# Designing an antibody Fv against a Malvoideae inorganic diphosphatase

Target: MFSYCQHEYQVDRVLYSSVVYPHNYGFIPRTLCEDNDPLDCLVIMQEPVLPGCFLRARALGLMPMIDQGEKDDKIIAVCVDDPEYKHYTDIKDLPPHRLTEIRRFFEDYKKNENKEVAVDKFLPATAAVEAVQYSMDLYAEYIMQTLRR

Starting heavy and light chains, each numbered sequentially: VH: EVQLVESGGDLVKPGGSLKLSCAASGFSFLFATMSWVRQTPDKRLEWVATIDPTSKSIYYPDTVKGRFTISRDNAKNTLYLQMSSLKSEDTAMYYCTRSGSGRPYLERFMSYWGQGTSVTVSS VL: NIMMTQSPSSLAVSAGEKVTMNCKSSQSLYSETYLDNALAWYQQKPGQSPKLLIYWASKRASGVPDRFTGSGSGTDFTLTISSVQTEDLAVYYCHQAYSKPSLTFGGGTKLEIK

In silico complex, binder last:
């Protein structure tokens, strides 16, 4: 379980995307990836949330992506307070058509770079939890180095 | 352009000590899992040590555990290998390696290798 | 430790021919966490350091030509070069990345071009 922050507020492009996209897209606070951005997360829940909203989420899976040779992994999660999805514990609990929608969303989202973007298989919750923890550890190390300087 | 430049290899007597360095550039050293791999004279490759970005996960094979210490200085973009109680079977070319881009999924695959530094342990 | 056995130890072929070399592990390399086999192939040309060719048994590293194909699962793995080029003269090593405290390499397959 981890905190999620809605990413949508920063970008007007979400208005174009939200016409097609059924799920909330944001990031996990106190994480750091190799591109110096937080770890991105798609939260499956019944309702969209406002930008800057914080949710409690549980990781279901990891979607590895390669964007122009660089890794761009996404966490697939559920809102733990949503009665429809609070019982989901792993990516295999999602119907196959949901996974197809999620894959297509991210492939379409990266239009200028999407010709080179390859969405690999969806990985299970164990891989997602590991990726979240790893990104939190990197964030903590980055903060510790900044404080020592 | 990723660069890994090893240094510190030398001729040493058995029982001696030696410290290897690896200067890294062209990538974000802070996010990289780093390893040492050696190539013995018979051309066999042998993993020697691995250290994660935080220095909290450090691994060695039994052949060097207790004798070798891997460390890193993230501020200087430098990886180290402190070797002690050297034996003749430690004679090898020592390579500094970087795993793929700071992810657990790829951290075990050595995507970049330096040119190596030669260590000879002989009486 | 997971033992890695490569075969053949050496082979020689003419340019343009198809080459297959094998790697066998003493136990399965399949990861339930990553749903794939933790097996890599490295190429070491004369006078150079090793270079990653294949990771997760079948995925080509950046810049690796299409003629290199990794396959196999469990304990048996194959590297195939569909049309060998003269620059492919090298020793090829397989590498198990399944267990962190015991990362082991195969003994290598030396490829020579006639």
């Amino acid at each position: 379980m981890f905190s999620y922050c809605q990413h949508e507020y920063q970008v007007d492009r979400v208005l174009y995307s939200s016409v097609v996209y059924p799920h909330n897209y944001g990031f996990i606070p106190r994480t750091l990836c190799e591109d110096n951005d937080p770890l991105d997360c798609l939260v499956i829940m019944q309702e969209p949330v406002l930008p800057g909203c914080f949710l409690r989420a549980r990781a279901l899976g990891l979607m590895p992506m390669i964007d122009q040779g660089e890794k761009d992994d996404k966490i697939i999660a559920v809102c733990v307070d949503d009665p429809e999805y609070k019982h989901y514990t792993d990516i295999k609990d999602l119907p196959p058509h949901r996974l197809t929608e999620i894959r297509r969303f991210f492939e379409d989202y990266k239009k200028n770079e999407n010709k080179e973007v390859a969405v690999d298989k969806f990985l299970p919750a164990t891989a997602a939890v590991e990726a979240v923890q790893y990104s939190m550890d990197l964030y903590a190390e980055y903060i510790m180095q900044t404080l020592r300087r | 352009e990723v660069q890994l430049v090893e240094s510190g290899g030398d001729l040493v007597k058995p029982g001696g000590s030696l410290k290897l360095s690896c200067a890294a550039s062209g990538f974000s050293f802070l996010f990289a899992t780093m390893s040492w791999v050696r190539q013995t004279p018979d051309k066999r490759l042998e993993w020697v040590a691995t250290i994660d970005p935080t220095s909290k996960s450090i691994y060695y094979p039994d052949t060097v555990k207790g004798r070798f210490t891997i460390s890193r200085d993230n501020a200087k973009n430098t990886l180290y290998l402190q070797m002690s109680s050297l034996k003749s079977e430690d004679t090898a070319m020592y390579y500094c390696t970087r795993s793929g881009s700071g992810r657990p999924y790829l951290e075990r695959f050595m995507s970049y290798w330096g040119q190596g530094t030669s260590v000879t342990v002989s009486s | 430790n997971i033992m890695m056995t490569q075969s053949p130890s050496s082979l020689a072929v003419s340019a343009g021919e198809k080459v297959t070399m094998n790697c066998k592990s003493s136990q399965s390399l399949y990861s339930e966490t990553y749903l794939d086999n933790a097996l890599a192939w490295y190429q070491q040309k004369p006078g150079q350091s090793p270079k990653l060719l294949i990771y997760w048994a079948s995925k080509r590293a950046s810049g690796v030509p299409d003629r290199f194909t990794g396959s196999g699962s469990g304990t048996d793995f194959t590297l195939t070069i569909s049309s060998v080029q003269t620059e492919d003269l090298a020793v090829y090593y397989c590498h198990q990345a399944y267990s962190k405290p015991s990362l082991t390499f195969g003994g290598g397959t030396k490829l020579e071009i006639k």

All structures and binding outcomes here are computed, and none are measured.

## Trial 1: heavy S101→R

Heavy S101, in CDR-H3, only grazes target E34 and K71. Is arginine predicted to make the binder stickier?

Result: No, less sticky. Arginine forms a salt bridge with target E70, but heavy F31 loses target C33 and heavy Y105 loses target L123. The long side chain may unsettle its neighbours.

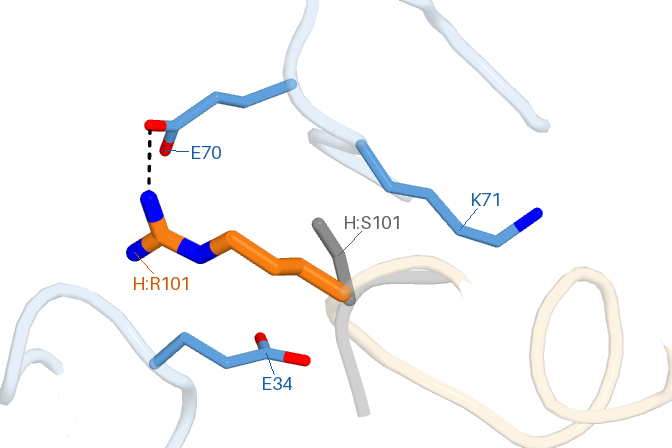
Heavy S101→R near target E34, E70 and K71, with the old side chain gray, the new one orange and target residues blue. The close-ups each come from a single predicted structure, whose polar contacts are dashed; only those that persist from model to model count as bonds in the text.

## Trial 2: heavy F31→L

Heavy F31, in CDR-H1, rests against target L32, C33, E34, N36 and L138. If only predicted gains count, does leucine qualify?

Result: It doesn't; predicted binding is about flat, so phenylalanine stays. Leucine keeps target L32, E34 and L138, suggesting that a smaller hydrophobe suffices.

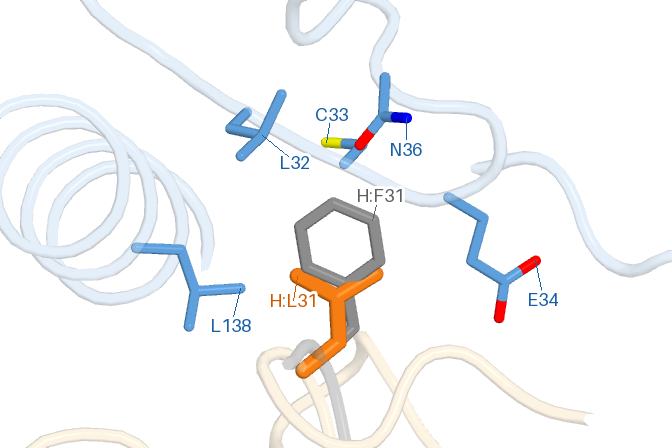
Heavy F31→L near target L32, E34 and L138.

## Trial 3: heavy L106→W

Heavy L106, in CDR-H3, touches target K71. Does tryptophan hurt or help predicted binding?

Result: It helps, and this becomes the best design so far. Tryptophan covers target P64, M65, I66 and K71 and hydrogen-bonds to D73. Burying this largely nonpolar patch probably outweighs the loss of heavy R103's salt bridge to target D73.

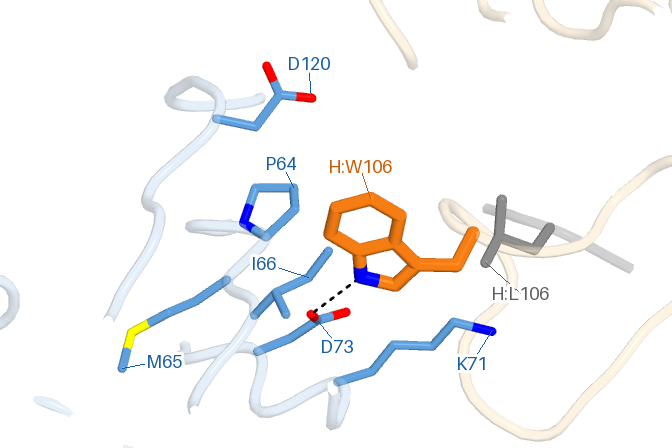
Heavy L106→W near target P64, M65, I66, K71 and D73.

## Trial 4: heavy G102→M/P104→N

In CDR-H3, the backbone of heavy G102 hydrogen-bonds to target E34, and heavy P104 lies against target Y134. How does this pair rate for predicted binding?

Result: Harmful, most likely. Asparagine keeps target Y134, but methionine loses the hydrogen bond, and heavy R103 leaves target K71. Glycine and proline both shape loops, so either replacement could be responsible.

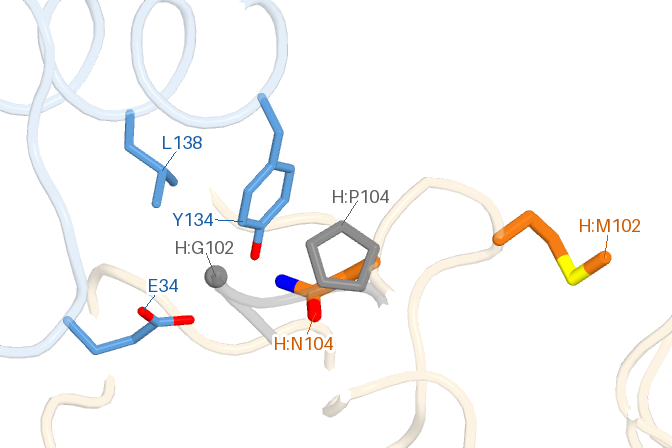
Heavy G102→M/P104→N near target E34 and Y134.

## Trial 5: heavy R103→K

Heavy R103, in CDR-H3, contacts target C33, K71 and D72 and hydrogen-bonds to K71's backbone. Is lysine worth pursuing?

Result: No, it is predicted to bind worse. Lysine touches only target D73. The charge is unchanged, so arginine's reach and broad hydrogen-bonding tip probably matter.

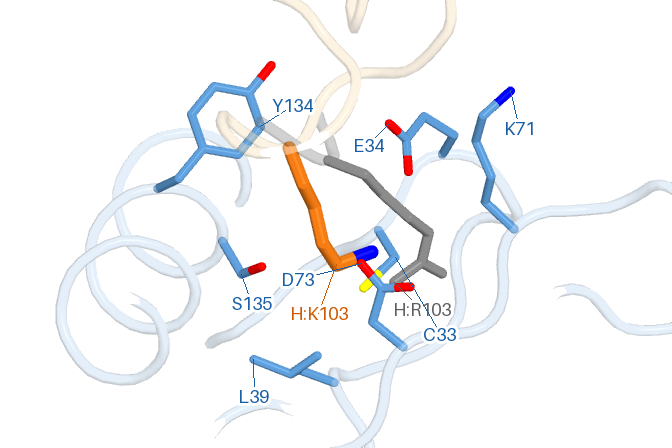
Heavy R103→K near target C33, K71 and D73.

## Trial 6: heavy T54→N/S101→D

Heavy T54, in CDR-H2, touches target D137 and E141, while heavy S101's backbone now hydrogen-bonds to target Y134. Does this pair tend to improve or spoil predicted binding?

Result: It seems to do neither and is not kept. Asparagine retains only target E141, and aspartate sits near the like-charged target E34. A salt bridge gained between heavy R103 and target E34 may compensate.

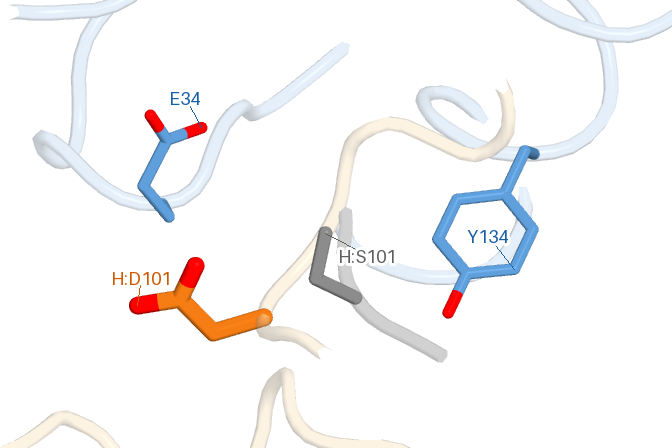
Heavy S101→D near target E34 and Y134.

## Trial 7: heavy W106→T

Heavy W106 spans target P64, M65, I66 and K71 and hydrogen-bonds to D73. Is threonine predicted to make the binder stickier?

Result: No, far less sticky. Only the target K71 contact survives. Threonine appears too small to cover the patch, and heavy R103 and Y105 also lose hydrogen bonds.

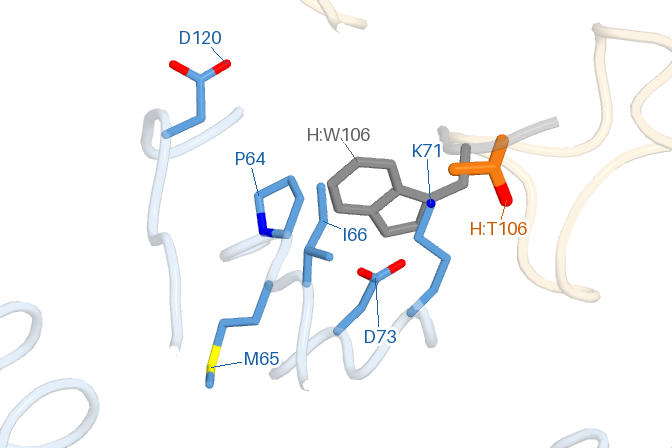
Heavy W106→T near target P64, M65, I66, K71 and D73.

## Trial 8: heavy Y105→W/light L35→W

Heavy Y105, in CDR-H3, touches target P64 and L123 and hydrogen-bonds to D120. Light L35, in CDR-L1, meets target L123 and P124. Does this pair qualify as a predicted gain?

Result: It doesn't; predicted binding goes down. Heavy W105 keeps the packing but loses the hydrogen bond, and light W35 trades target L123 for I91. Either loss could matter.

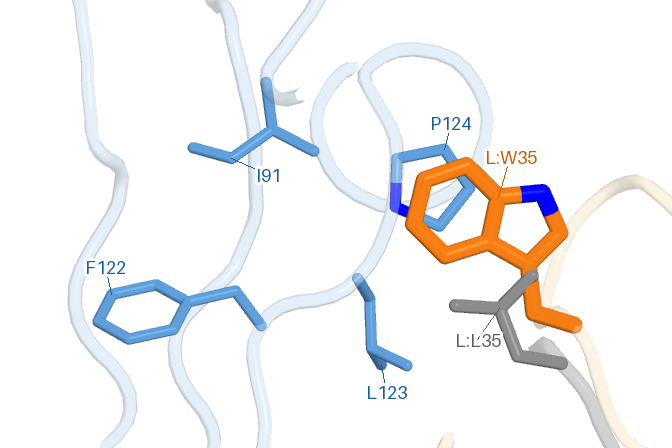
Light L35→W near target I91, L123 and P124.

## Trial 9: heavy P53→A/light Y34→G

Heavy P53, in CDR-H2, sits against target L138. Light Y34, in CDR-L1, touches target A127 and hydrogen-bonds to E130. Does this pair hurt or help predicted binding?

Result: It hurts badly. Both smaller residues scarcely reach the target, and the E130 bond disappears. Lost helix contacts are the likely cause, though each change's share is unknown.

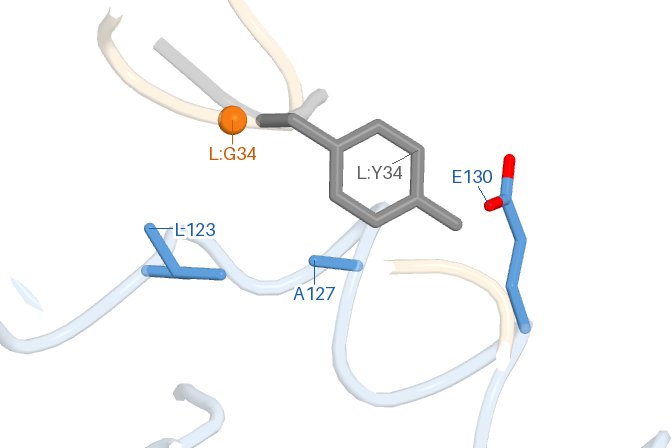
Light Y34→G near target L123, A127 and E130.

## Trial 10: heavy L30→F/light A97→G

Heavy L30, in CDR-H1, touches target Y142. Light A97, in CDR-L3, has no consistent target contact. How does this pair rate for predicted binding?

Result: Beneficial, most likely, and both changes join the best design so far. Phenylalanine lies along target L138, E141, Y142 and Q145, while glycine makes no lasting contact. The broad ring plausibly suits this helix face, but neither change is tested alone.

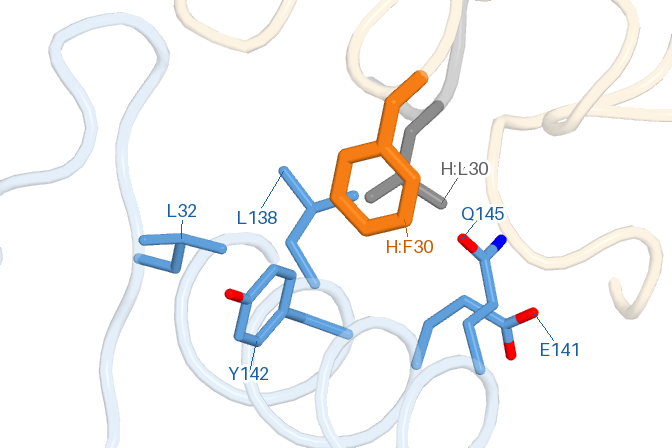
Heavy L30→F near target L138, E141, Y142 and Q145.

## Trial 11: heavy S101→F/W106→H

Heavy S101 brushes target E34 and Y134, and heavy W106 covers target P64, M65, I66 and K71 while bonding to D73. Is this pair worth pursuing?

Result: No, it is predicted to bind worse. Phenylalanine meets target E34. Histidine keeps K71 and the D73 hydrogen bond but leaves P64, M65 and I66. That fits a need for a large ring there, although phenylalanine may contribute to the decline.

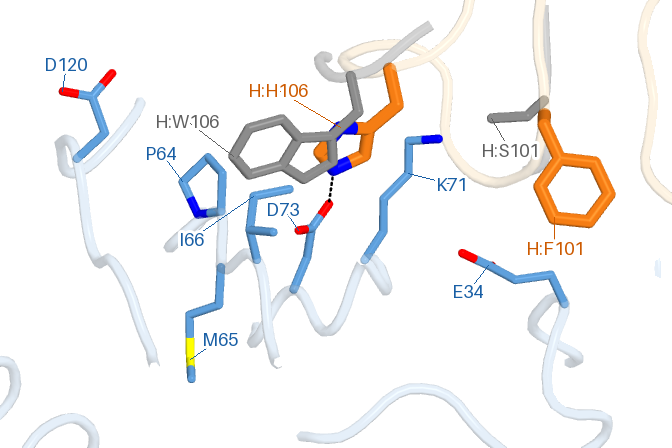
Heavy S101→F/W106→H near target E34, P64, M65, I66 and D73.

## Trial 12: heavy G102→V

Heavy G102 now only skims target E34 and Y134. Does valine tend to improve or spoil predicted binding?

Result: It tends to spoil it, by a wide margin. Valine presses against both residues, but heavy F31 and P53 lose contacts with target Y134, and heavy W106 loses target M65. As the earlier methionine variant also suggests, the loop may need glycine's small size or flexibility.

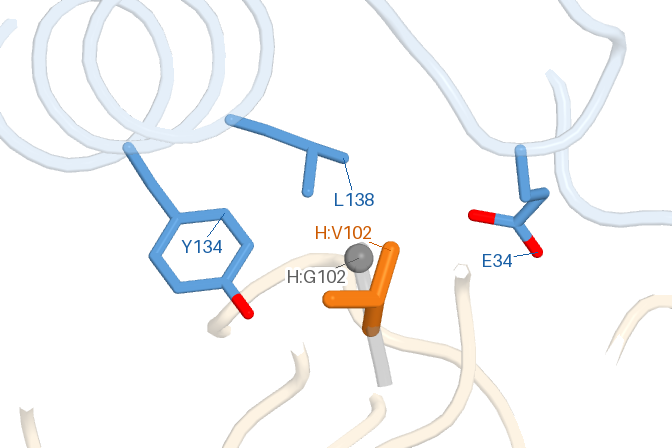
Heavy G102→V near target E34 and Y134.

## Trial 13: heavy S101→D/light Y34→Q

Heavy S101 lies at the edge of target E34 and Y134. Light Y34 now touches target L123 and hydrogen-bonds to E130. Is this pair predicted to be stickier?

Result: No, far less sticky. Aspartate's backbone bonds to target K71, but glutamine loses the E130 bond and heavy Y105 leaves target P64 and L123. Aspartate was tolerated in an earlier pair, so losing the tyrosine is the likelier, unproven cause.

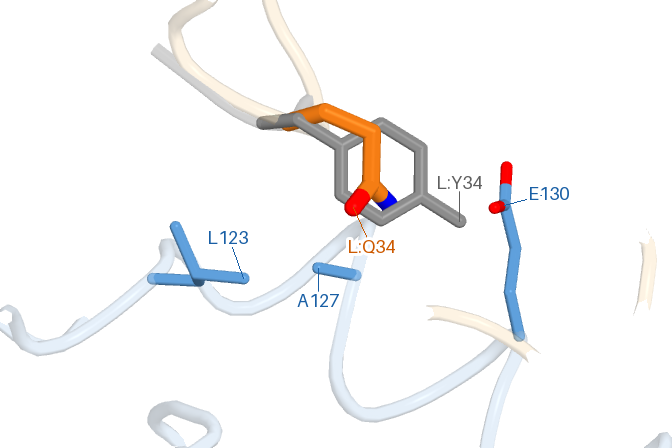
Light Y34→Q near target L123, A127 and E130.

## Trial 14: heavy T54→Y

Heavy T54 rests on target D137 and E141. Does tyrosine qualify as a predicted gain?

Result: It doesn't; predicted binding goes down. Tyrosine adds packing and a hydrogen bond to target L138's backbone, yet heavy F31 and P53 lose contacts with target Y134. The bulky ring may displace its neighbours.

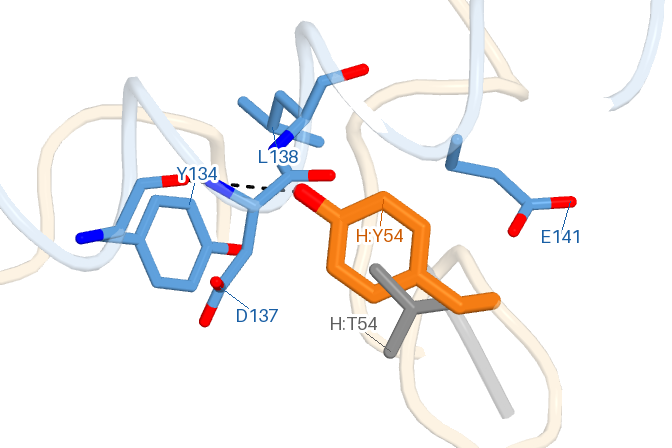
Heavy T54→Y near target Y134, D137, L138 and E141.

## Trial 15: light E32→Y/L35→Y

In CDR-L1, light E32 grazes target P124. Light L35 touches target L123 and P124, and its backbone hydrogen-bonds to K121. Does this pair hurt or help predicted binding?

Result: It hurts. Neither tyrosine adds contacts, the K121 bond goes, and light T33 loses its hydrogen bond to target T126. The rings may shift the loop.

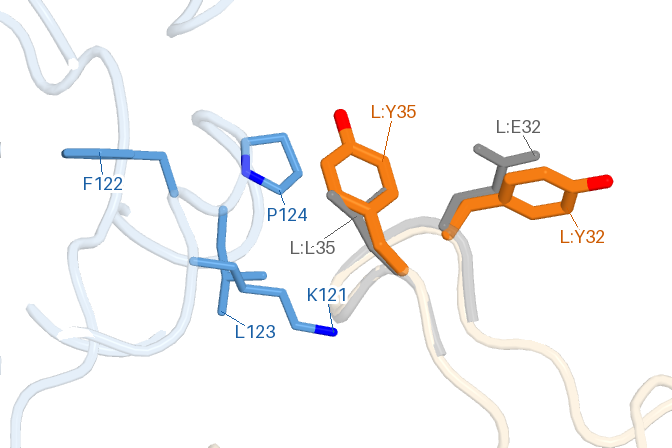
Light E32→Y/L35→Y near target K121, L123 and P124.

## The best design

The best design carries heavy L30→F/L106→W/light A97→G. It is predicted to bind far better than the start, with a confidently modelled interface.

Final sequences: VH: EVQLVESGGDLVKPGGSLKLSCAASGFSFFFATMSWVRQTPDKRLEWVATIDPTSKSIYYPDTVKGRFTISRDNAKNTLYLQMSSLKSEDTAMYYCTRSGSGRPYWERFMSYWGQGTSVTVSS VL: NIMMTQSPSSLAVSAGEKVTMNCKSSQSLYSETYLDNALAWYQQKPGQSPKLLIYWASKRASGVPDRFTGSGSGTDFTLTISSVQTEDLAVYYCHQGYSKPSLTFGGGTKLEIK

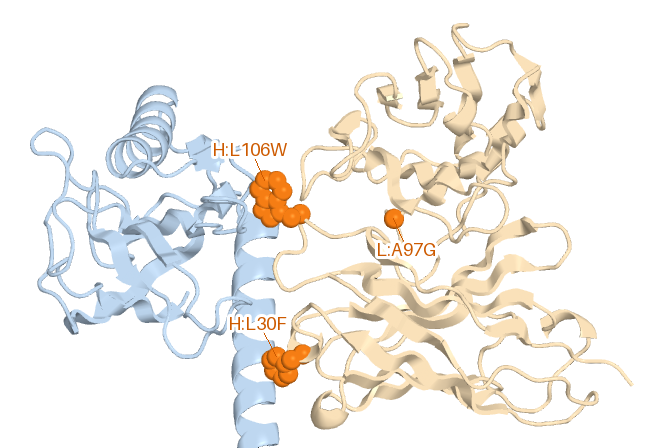
The final complex, with the target pale blue, the binder pale orange and changed side chains as orange spheres.

## What this target wants

The predictions favor large aromatic side chains at two sites. Heavy W106 covers target P64, M65 and I66 while bonding to D73. Heavy F30, introduced alongside light G97, lies along the helix from target L138 to Q145. Nearby, heavy position 31 accepts phenylalanine or leucine against target L32 and L138.

They also favor specific hydrogen-bond donors: heavy R103 for the backbone of target K71 and, judging from paired changes, heavy Y105 for target D120 and light Y34 for target E130. Light D36 and K59, never varied, form salt bridges with target K121 and D120, respectively.

The predictions argue against shrinking heavy W106, swapping heavy R103 for lysine, replacing heavy G102, or adding bulk at heavy T54 or S101. Both pairs that put a ring at light L35 also fare worse. A new contact is no guarantee of a predicted gain, especially when neighbouring residues lose theirs.